Q: Which surface of the target does this minibinder cover? The target is a nicotinamide-nucleotide amidohydrolase family protein from Propionibacteriales.

Target sequence: MGKPEVDVHGLLIRRNETLATAESLTAGELAALVSGPSGASRVYLGGVITYATALKRDLLGVRAEQVVSAECAAQMAEGVRDLVKADWGLSTTGVAGPDLQEEQPVGLVYVGVASAAYTSVVRLELDIPTGEEQRALIRSAACQAAIAALAERLSAEQP

Starting binder: MEIIAMLKPDEIVVRVVDDEGNAHLPEDMGFEVKIEPNDHGFIDVRVIDKETGKVVYEVLFPIPR

Backbone model:
């Protein structure tokens, strides 16, 4: 279940810090979620949806050979943080299915979390059954995982 | 149950937090932790369920300079 108790909005408010998002497979759903709370404009600055590979390279400076990779997720998070001039960059890239991408399995997702201190990447193998809802469920789970990964970093790092 | 991994200056710390908020060592909860550098400039932290052999949590941190 989605975790509003993971409360990245409240954490960012208390830290007086800002967030930018770079999305591939989640296609704007992450931005909608993190911008949902009232007062979001204080902390959420904006993001990009780099769905095509060329956009990742051209907008965010991604150099990774594979876009479904830890390297790409890290570079997307760093790139959007720099582009938007936010304190935090949060990225999603992966395989929502039903087709494989770069010969990677459906449900493989990377979430990048970048700050001035360092960039980390969470690797997920989402085990969601094949079916009409699989793609939407993978995208939703990726969003929730991204929010959780950011909340973990916000809770662990001193402002 | 949550798995938390933190990058500290001299170490990587991995804990399993139960539903009551208590932190435990992964080994005490039936998990194995592997921490290894990879070929792409990251330190790969994998938490493995010892019973199933499955990786249940994986996070990558930058290699220190």
């Amino acid at each position: 279940m989605g975790k509003p108790e993971v409360d990245v909005h409240g954490l960012l408010i208390r830290r007086n810090e800002t967030l930018a998002t770079a999305e591939s497979l989640t296609a704007g759903e992450l931005a909608a979620l993190v911008s949902g709370p009232s007062g979001a404009s204080r902390v959420y600055l904006g993001g990009v949806i780099t769905y095509a590979t060329a956009l990742k390279r051209d907008l965010l400076g991604v150099r990774a050979e594979q876009v479904v990779s830890a390297e790409c997720a890290a570079q997307m998070a760093e790139g959007v943080r720099d582009l938007v001039k936010a304190d935090w960059g949060l990225s999603t890239t992966g395989v929502a299915g039903p087709d494989l991408q770069e010969e990677q399995p459906v449900g493989l997702v990377y979430v990048g979390v970048a700050s001035a201190a360092y960039t980390s990447v969470v690797r997920l193998e989402l085990d969601i059954p094949t079916g009409e809802e699989q793609r939407a469920l993978i995208r939703s789970a990726a969003c929730q995982a991204a929010i959780a990964a950011l909340a973990e970093r916000l809770s662990a790092e001193q402002p | 149950m949550e798995i938390i991994a933190m990058l500290k200056p001299d170490e990587i710390v991995v804990r399993v937090v139960d539903d009551e908020g208590n932190a435990h060592l992964p080994e005490d909860m039936g998990f194995e932790v592997k921490i290894e550098p990879n070929d792409h400039g990251f330190i790969d932290v994998r938490v493995i369920d010892k019973e199933t052999g499955k990786v249940v949590y994986e996070v990558l941190f930058p290699i220190p300079r």

A: It covers an exposed strand and the neighbouring helices, pairing its own sixth strand with target Val121 and Arg123. All structures and binding effects here are computed, not measured. Each trial is compared with the reference, the best design so far.

Q: Is complex formation favoured or disfavoured by F42S/V59E?

A: Strongly disfavoured, in the prediction. Binder Phe42 rests against target Ala70, Glu71 and Ala74, and binder Val59 against target Val122. With polar replacements, the binder cannot be placed reliably. Lost hydrophobic contact is a likely cause, though neither substitution is isolated.

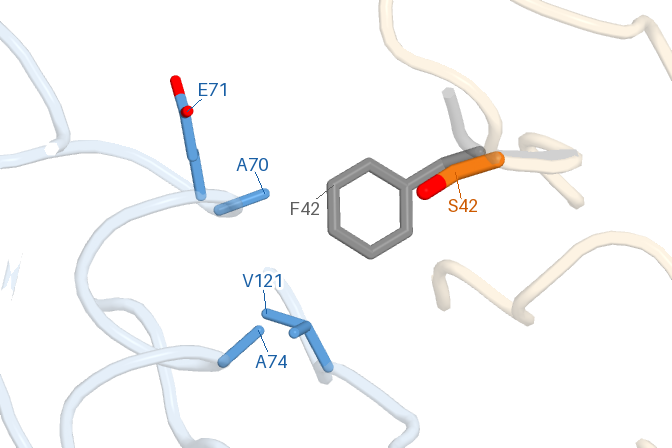
F42S overlaid on the reference pose near target Ala70, Glu71, Ala74 and Val121, with the old side chain gray, the new one orange and target residues blue. Here and below, any dashes link polar atoms that lie close in one sampled model; the text goes by what most predictions agree on, which may be fewer bonds.

Q: If F31L were the only difference from the reference, would binding remain the same?

A: Yes, predicted binding is about the same. Neither side chain at this fourth-strand position keeps contact with the target. The binder retains Phe31.

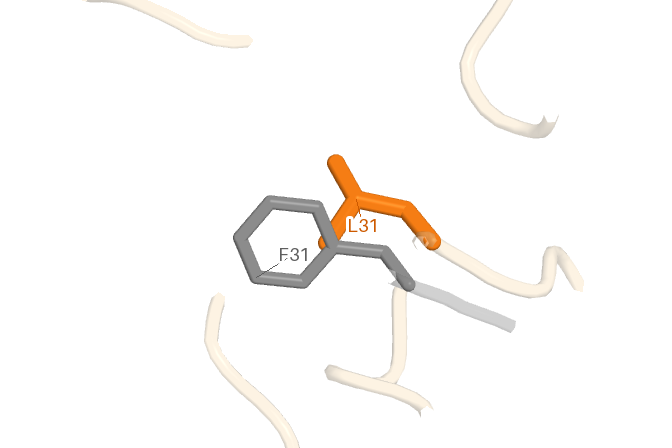
F31L, with no target residue close enough to draw.

Q: Is E58M positive, negative or null for affinity?

A: Strongly negative, by prediction. Binder Glu58, in the sixth strand, meets target Arg123 through a backbone hydrogen bond, packing and a salt bridge. Methionine leaves the binding mode uncertain, plausibly because it cannot pair charges.

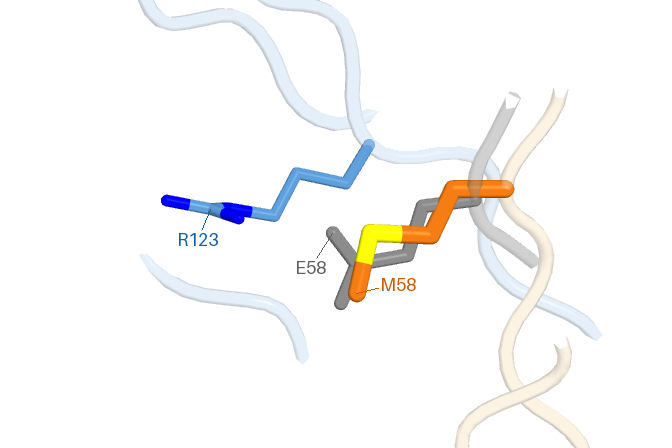
E58M beside target Arg123.

Q: How would you characterise the outcome of L7E/V59S?

A: Predicted binding is greatly impaired. Binder Leu7, in the first strand, lies against target Tyr118, and binder Val59 against target Val122. Both become polar and no dependable complex emerges, but their effects cannot be separated.

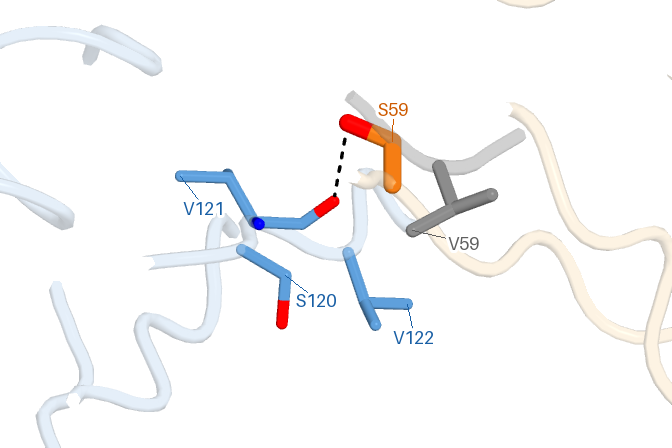
V59S near target Ser120, Val121 and Val122.

Q: Does H40Y hurt binding?

A: No, modelled binding is essentially unchanged. The binder's loop residue His40 only grazes target Glu71, and tyrosine makes no lasting contact, so little seems at stake. The substitution is not kept.

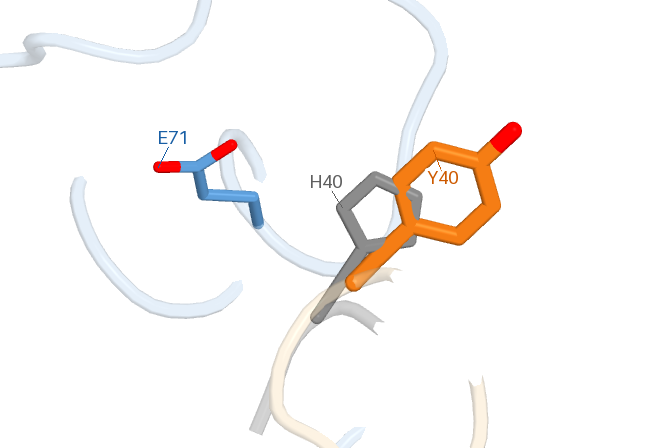
H40Y near target Glu71.

Q: Does E58Y favour or disfavour the complex?

A: It is predicted to disfavour it heavily. Tyrosine could in principle stack against target Arg123, but no convincing arrangement appears. As with methionine, the missing negative charge is the likely problem.

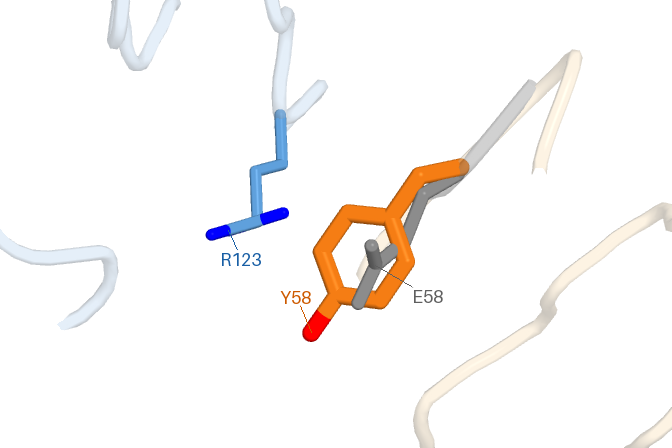
E58Y overlaid on the reference pose beside target Arg123.

Q: With L60R alone, would binding stay the same?

A: No, it is expected to fall sharply. Binder Leu60 touches target Ala70 and Val121 and shares a backbone hydrogen bond with the latter. Arginine gives no reliable placement, perhaps because a long, charged side chain suits this nonpolar patch near target Arg123 poorly.

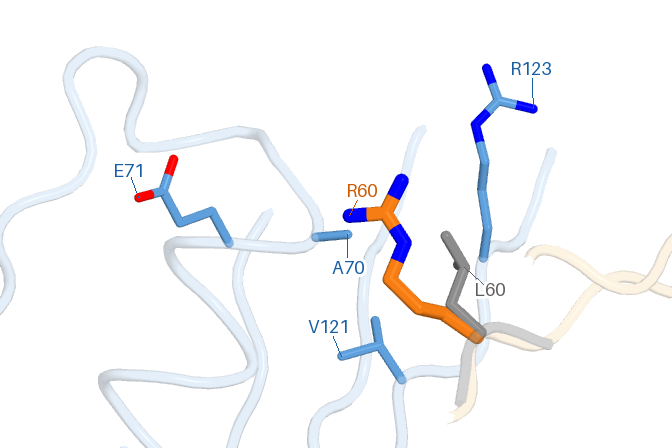
L60R overlaid on the reference pose among target Ala70, Glu71, Val121 and Arg123.

Q: How does L7F/V59L rate for affinity?

A: Most likely null, as computed. Binder Phe7 keeps the contact with target Tyr118, while binder Leu59 reaches target Ser120 as well as Val122. Binder Glu2 also gains contact with target Lys3. These larger hydrophobic residues seem tolerated together, but the reference stays.

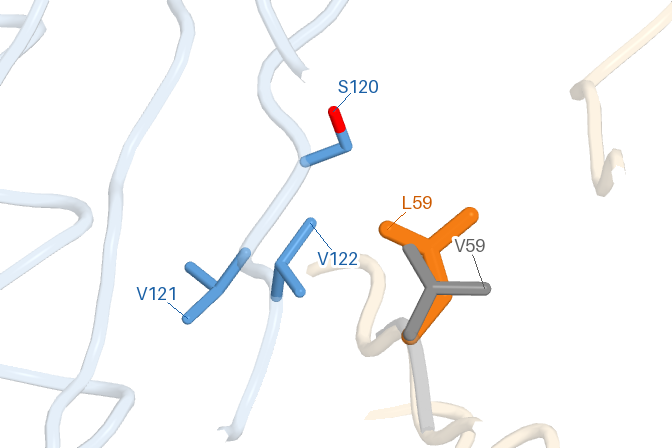
V59L near target Ser120, Val121 and Val122.

Q: What is the binding outcome of F42H?

A: Severely impaired binding is predicted, with no trustworthy docked arrangement. Histidine keeps a ring but is smaller and more polar, so it probably covers target Ala70, Glu71 and Ala74 less well than phenylalanine.

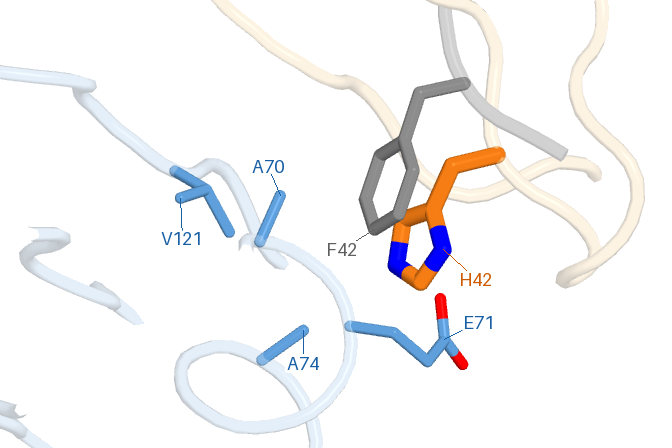
F42H near target Ala70, Glu71, Ala74 and Val121.

Q: Does M6Q hurt binding?

A: No, it helps in the prediction, and this design becomes the reference. Methionine and glutamine at this first-strand position both lean on target Ala156, so the contacts do not explain the gain.

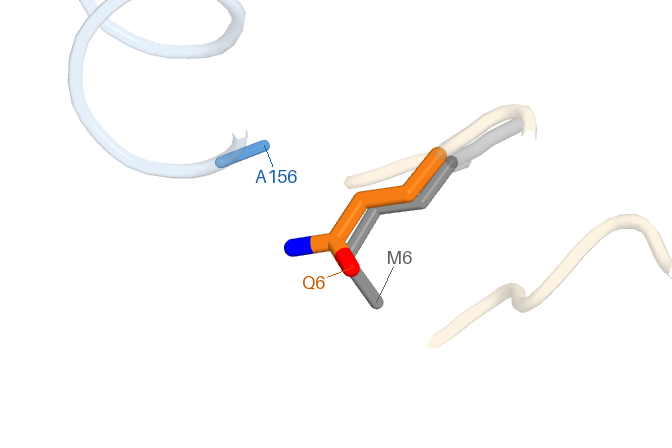
M6Q beside target Ala156.

Q: Is complex formation favoured or disfavoured by Y57R?

A: Favoured, as modelled, and the substitution is carried forward. Binder Tyr57 hydrogen-bonds to target Glu152, whereas arginine forms a salt bridge with it and lies against target Val122. That combination probably supplies the gain.

Other contacts move too. Binder Pro62 switches from target Tyr118 to Thr119, binder Leu60 loses its packing against target Val121, and binder Ala5 loses its backbone hydrogen bond to target Glu152. Binder Glu2 now sits near that same negative charge.

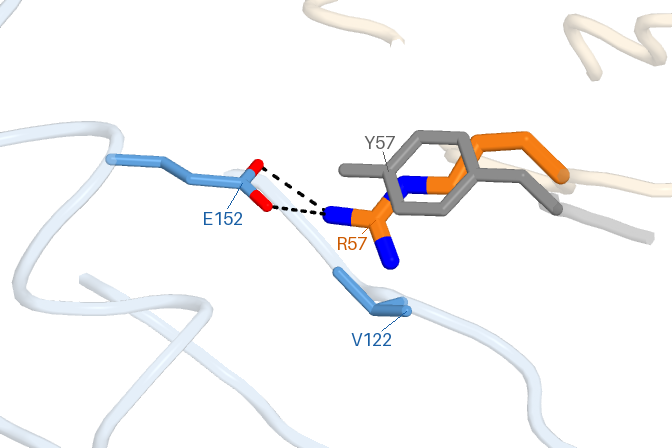
Y57R near target Val122 and Glu152.

Q: If L60V were the only change, would binding hold steady?

A: No, computed binding drops steeply. Binder Leu60 still touches target Ala70 and bonds to the backbone of target Val121. Valine leaves the complex ill-defined. It may be too short, which suggests that hydrophobicity alone is insufficient here.

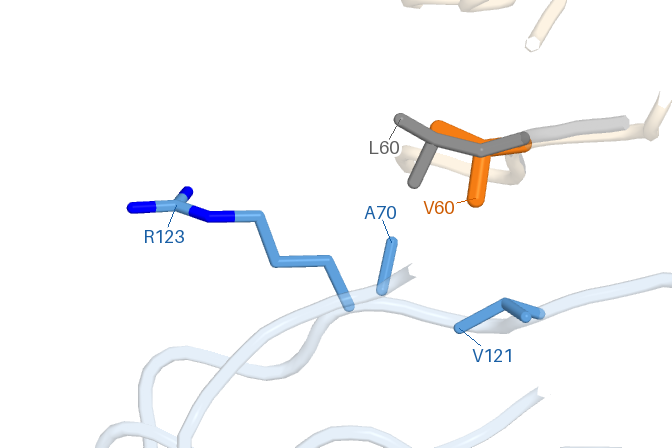
L60V near target Ala70, Val121 and Arg123.

Q: Would you rate E2M/L7K positive, negative or null?

A: Positive for predicted affinity, and both substitutions join the reference. Binder Met2 only brushes target Glu152, but it removes the like charge that glutamate placed there. Binder Lys7 lies against target Tyr118 as leucine does. Relief of repulsion is plausible, though neither substitution can be credited alone.

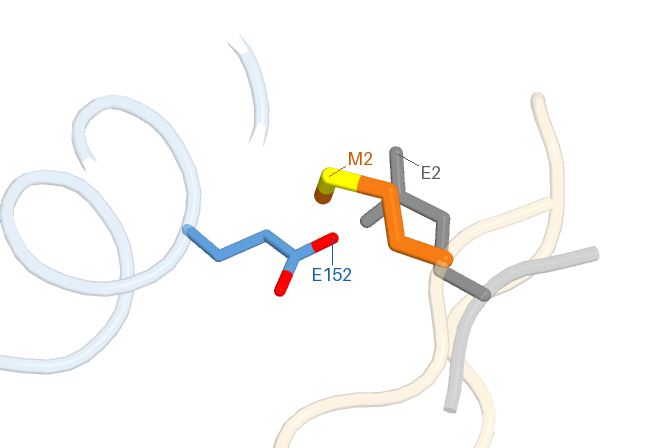
E2M near target Glu152.

Q: How would you describe binding after R57A?

A: Greatly impaired, by prediction. Alanine loses both the salt bridge to target Glu152 and the contact with target Val122, supporting the idea that arginine's charge and reach matter.

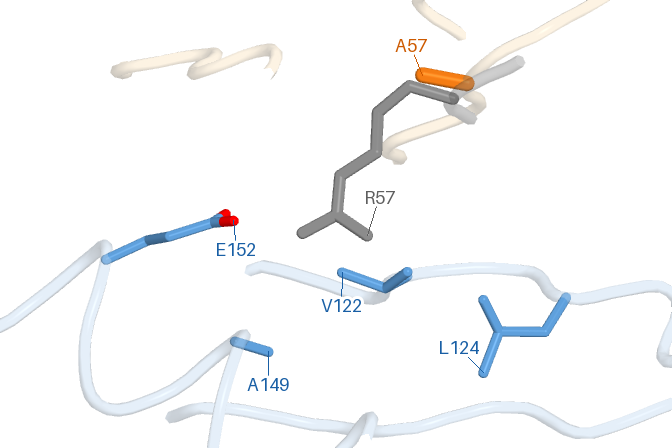
R57A near target Val122, Leu124, Ala149 and Glu152.

Q: Is R57E harmful to binding?

A: Yes, it is expected to hurt. The salt bridge gives way to a negative charge near target Glu152, which presumably repels it. The loss is smaller than with alanine, a difference the contacts leave unexplained.

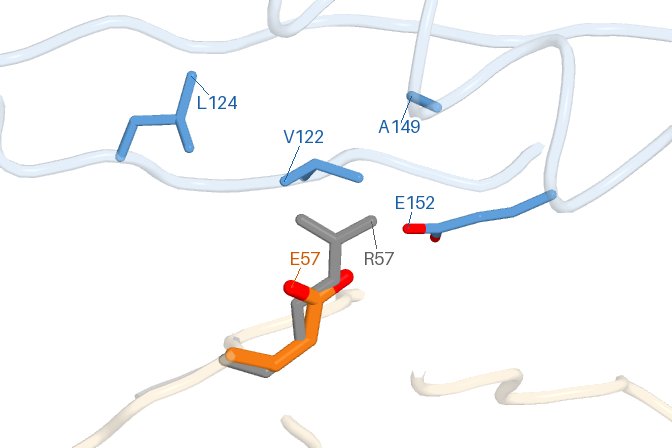
R57E near target Val122, Leu124, Ala149 and Glu152.

Q: On the present reference, does L60R favour or disfavour the complex?

A: It strongly disfavours the modelled complex, again leaving no credible placement. Binder Leu60's only steady contact is now its backbone bond to target Val121, so arginine's own bulk or charge may be the difficulty.

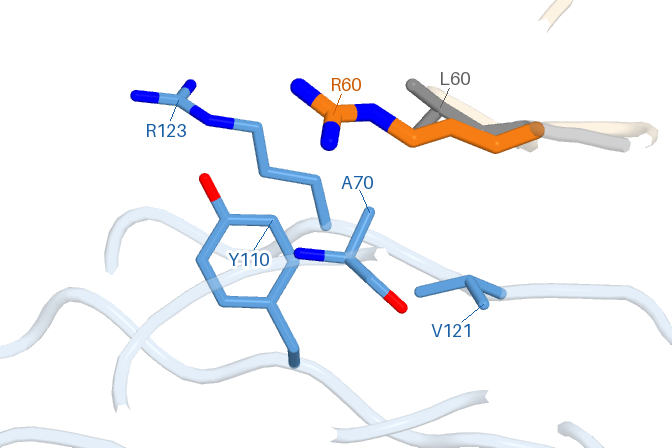
L60R overlaid on the reference pose among target Ala70, Tyr110, Val121 and Arg123.

Q: Would binding remain the same with only P62I?

A: No, a large decrease is predicted. Isoleucine keeps binder Pro62's contact with target Thr119 and adds a backbone hydrogen bond to it, but the binder shifts. Proline may help maintain a geometry worth more than the extra bond.

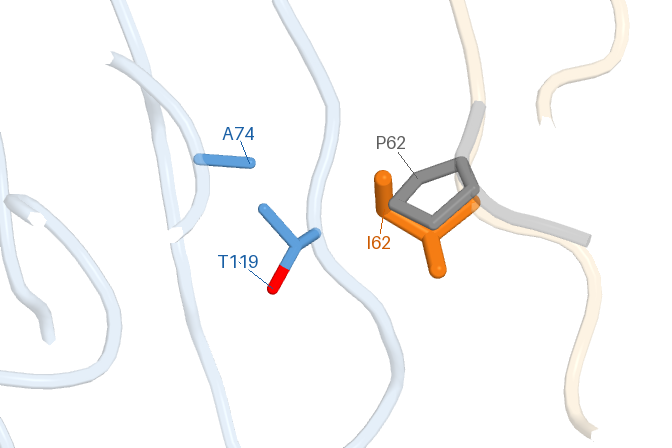
P62I near target Ala74 and Thr119.

Q: Is Q6E/R57A positive, negative or null for affinity?

A: Very negative, as computed, with no reliable binding mode. In the reference, binder Gln6 touches target Ala156 and now hydrogen-bonds to its backbone. Glutamate lacks glutamine's amide donor, while alanine removes the salt bridge to target Glu152. R57A alone is already very damaging, so the share of Q6E is unknown.

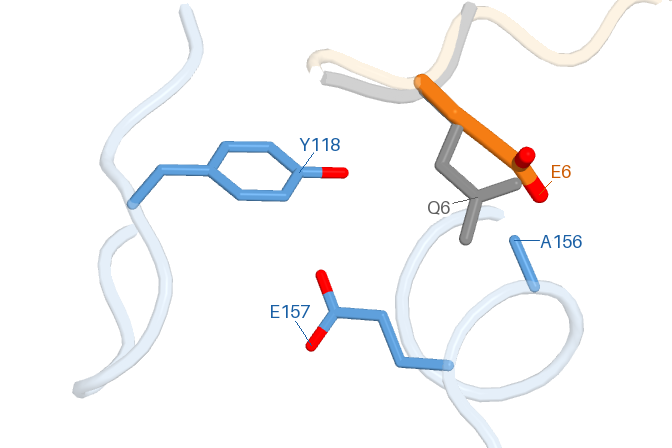
Q6E overlaid on the reference pose near target Tyr118, Ala156 and Glu157.

Q: How would you characterise Q6R/K7L?

A: Predicted binding is impaired. Binder Arg6 still touches target Ala156 but loses the hydrogen bond to its backbone, and binder Leu7 keeps contact with target Tyr118. The lost bond may matter, though removing the lysine could also contribute.

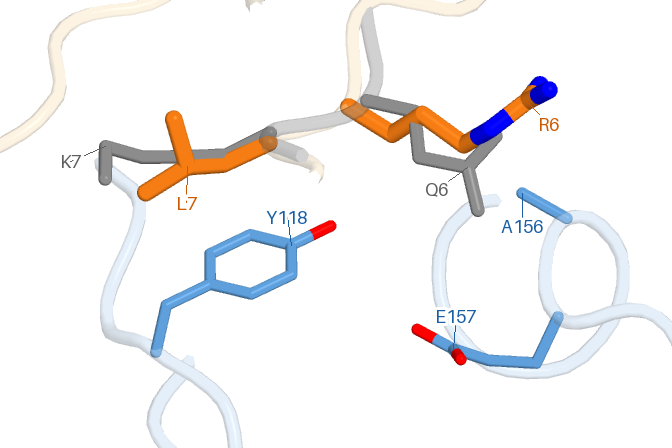
Q6R/K7L near target Tyr118, Ala156 and Glu157.

Q: Which design is best overall?

A: The one carrying E2M/M6Q/L7K/Y57R. It is predicted to bind far better than the starting design, and its interface is modelled with confidence.

Final binder: MMIIAQKKPDEIVVRVVDDEGNAHLPEDMGFEVKIEPNDHGFIDVRVIDKETGKVVREVLFPIPR

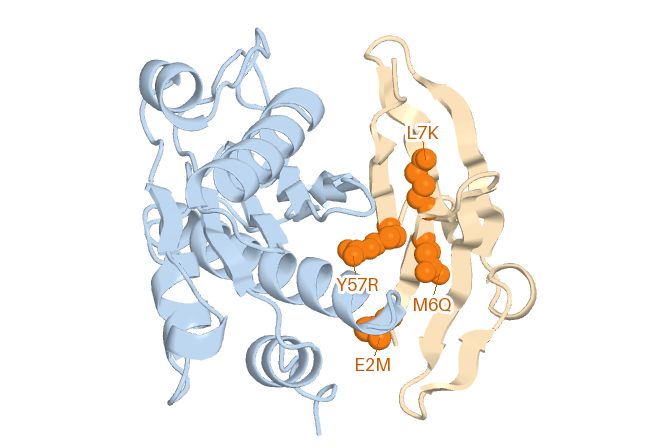
The final complex, with the target pale blue, the binder pale orange and side chains that differ from the start as orange spheres.

Q: What does this target want from a binder?

A: The predictions favour a binder strand paired with target Val121 and Arg123 and supported by complementary charges: binder Arg57 for target Glu152, and binder Glu58 for target Arg123. They also favour phenylalanine at binder position 42 against the target helix, leucine at 60 and proline at 62. Position 59 appears to accept valine or leucine.

On the binder's first strand, they favour Gln6 at target Ala156, with Met2 and Lys7 as a pair. Binder Ile4 contacts target Glu152, and binder Phe61 contacts target Tyr118 and Ser120, but neither is varied.

The predictions argue against losing either salt bridge, placing acidic side chains near target Glu152, making binder position 42 more polar, or putting valine or arginine at 60. Polar residues at 59 also look risky, though they appear only alongside other substitutions.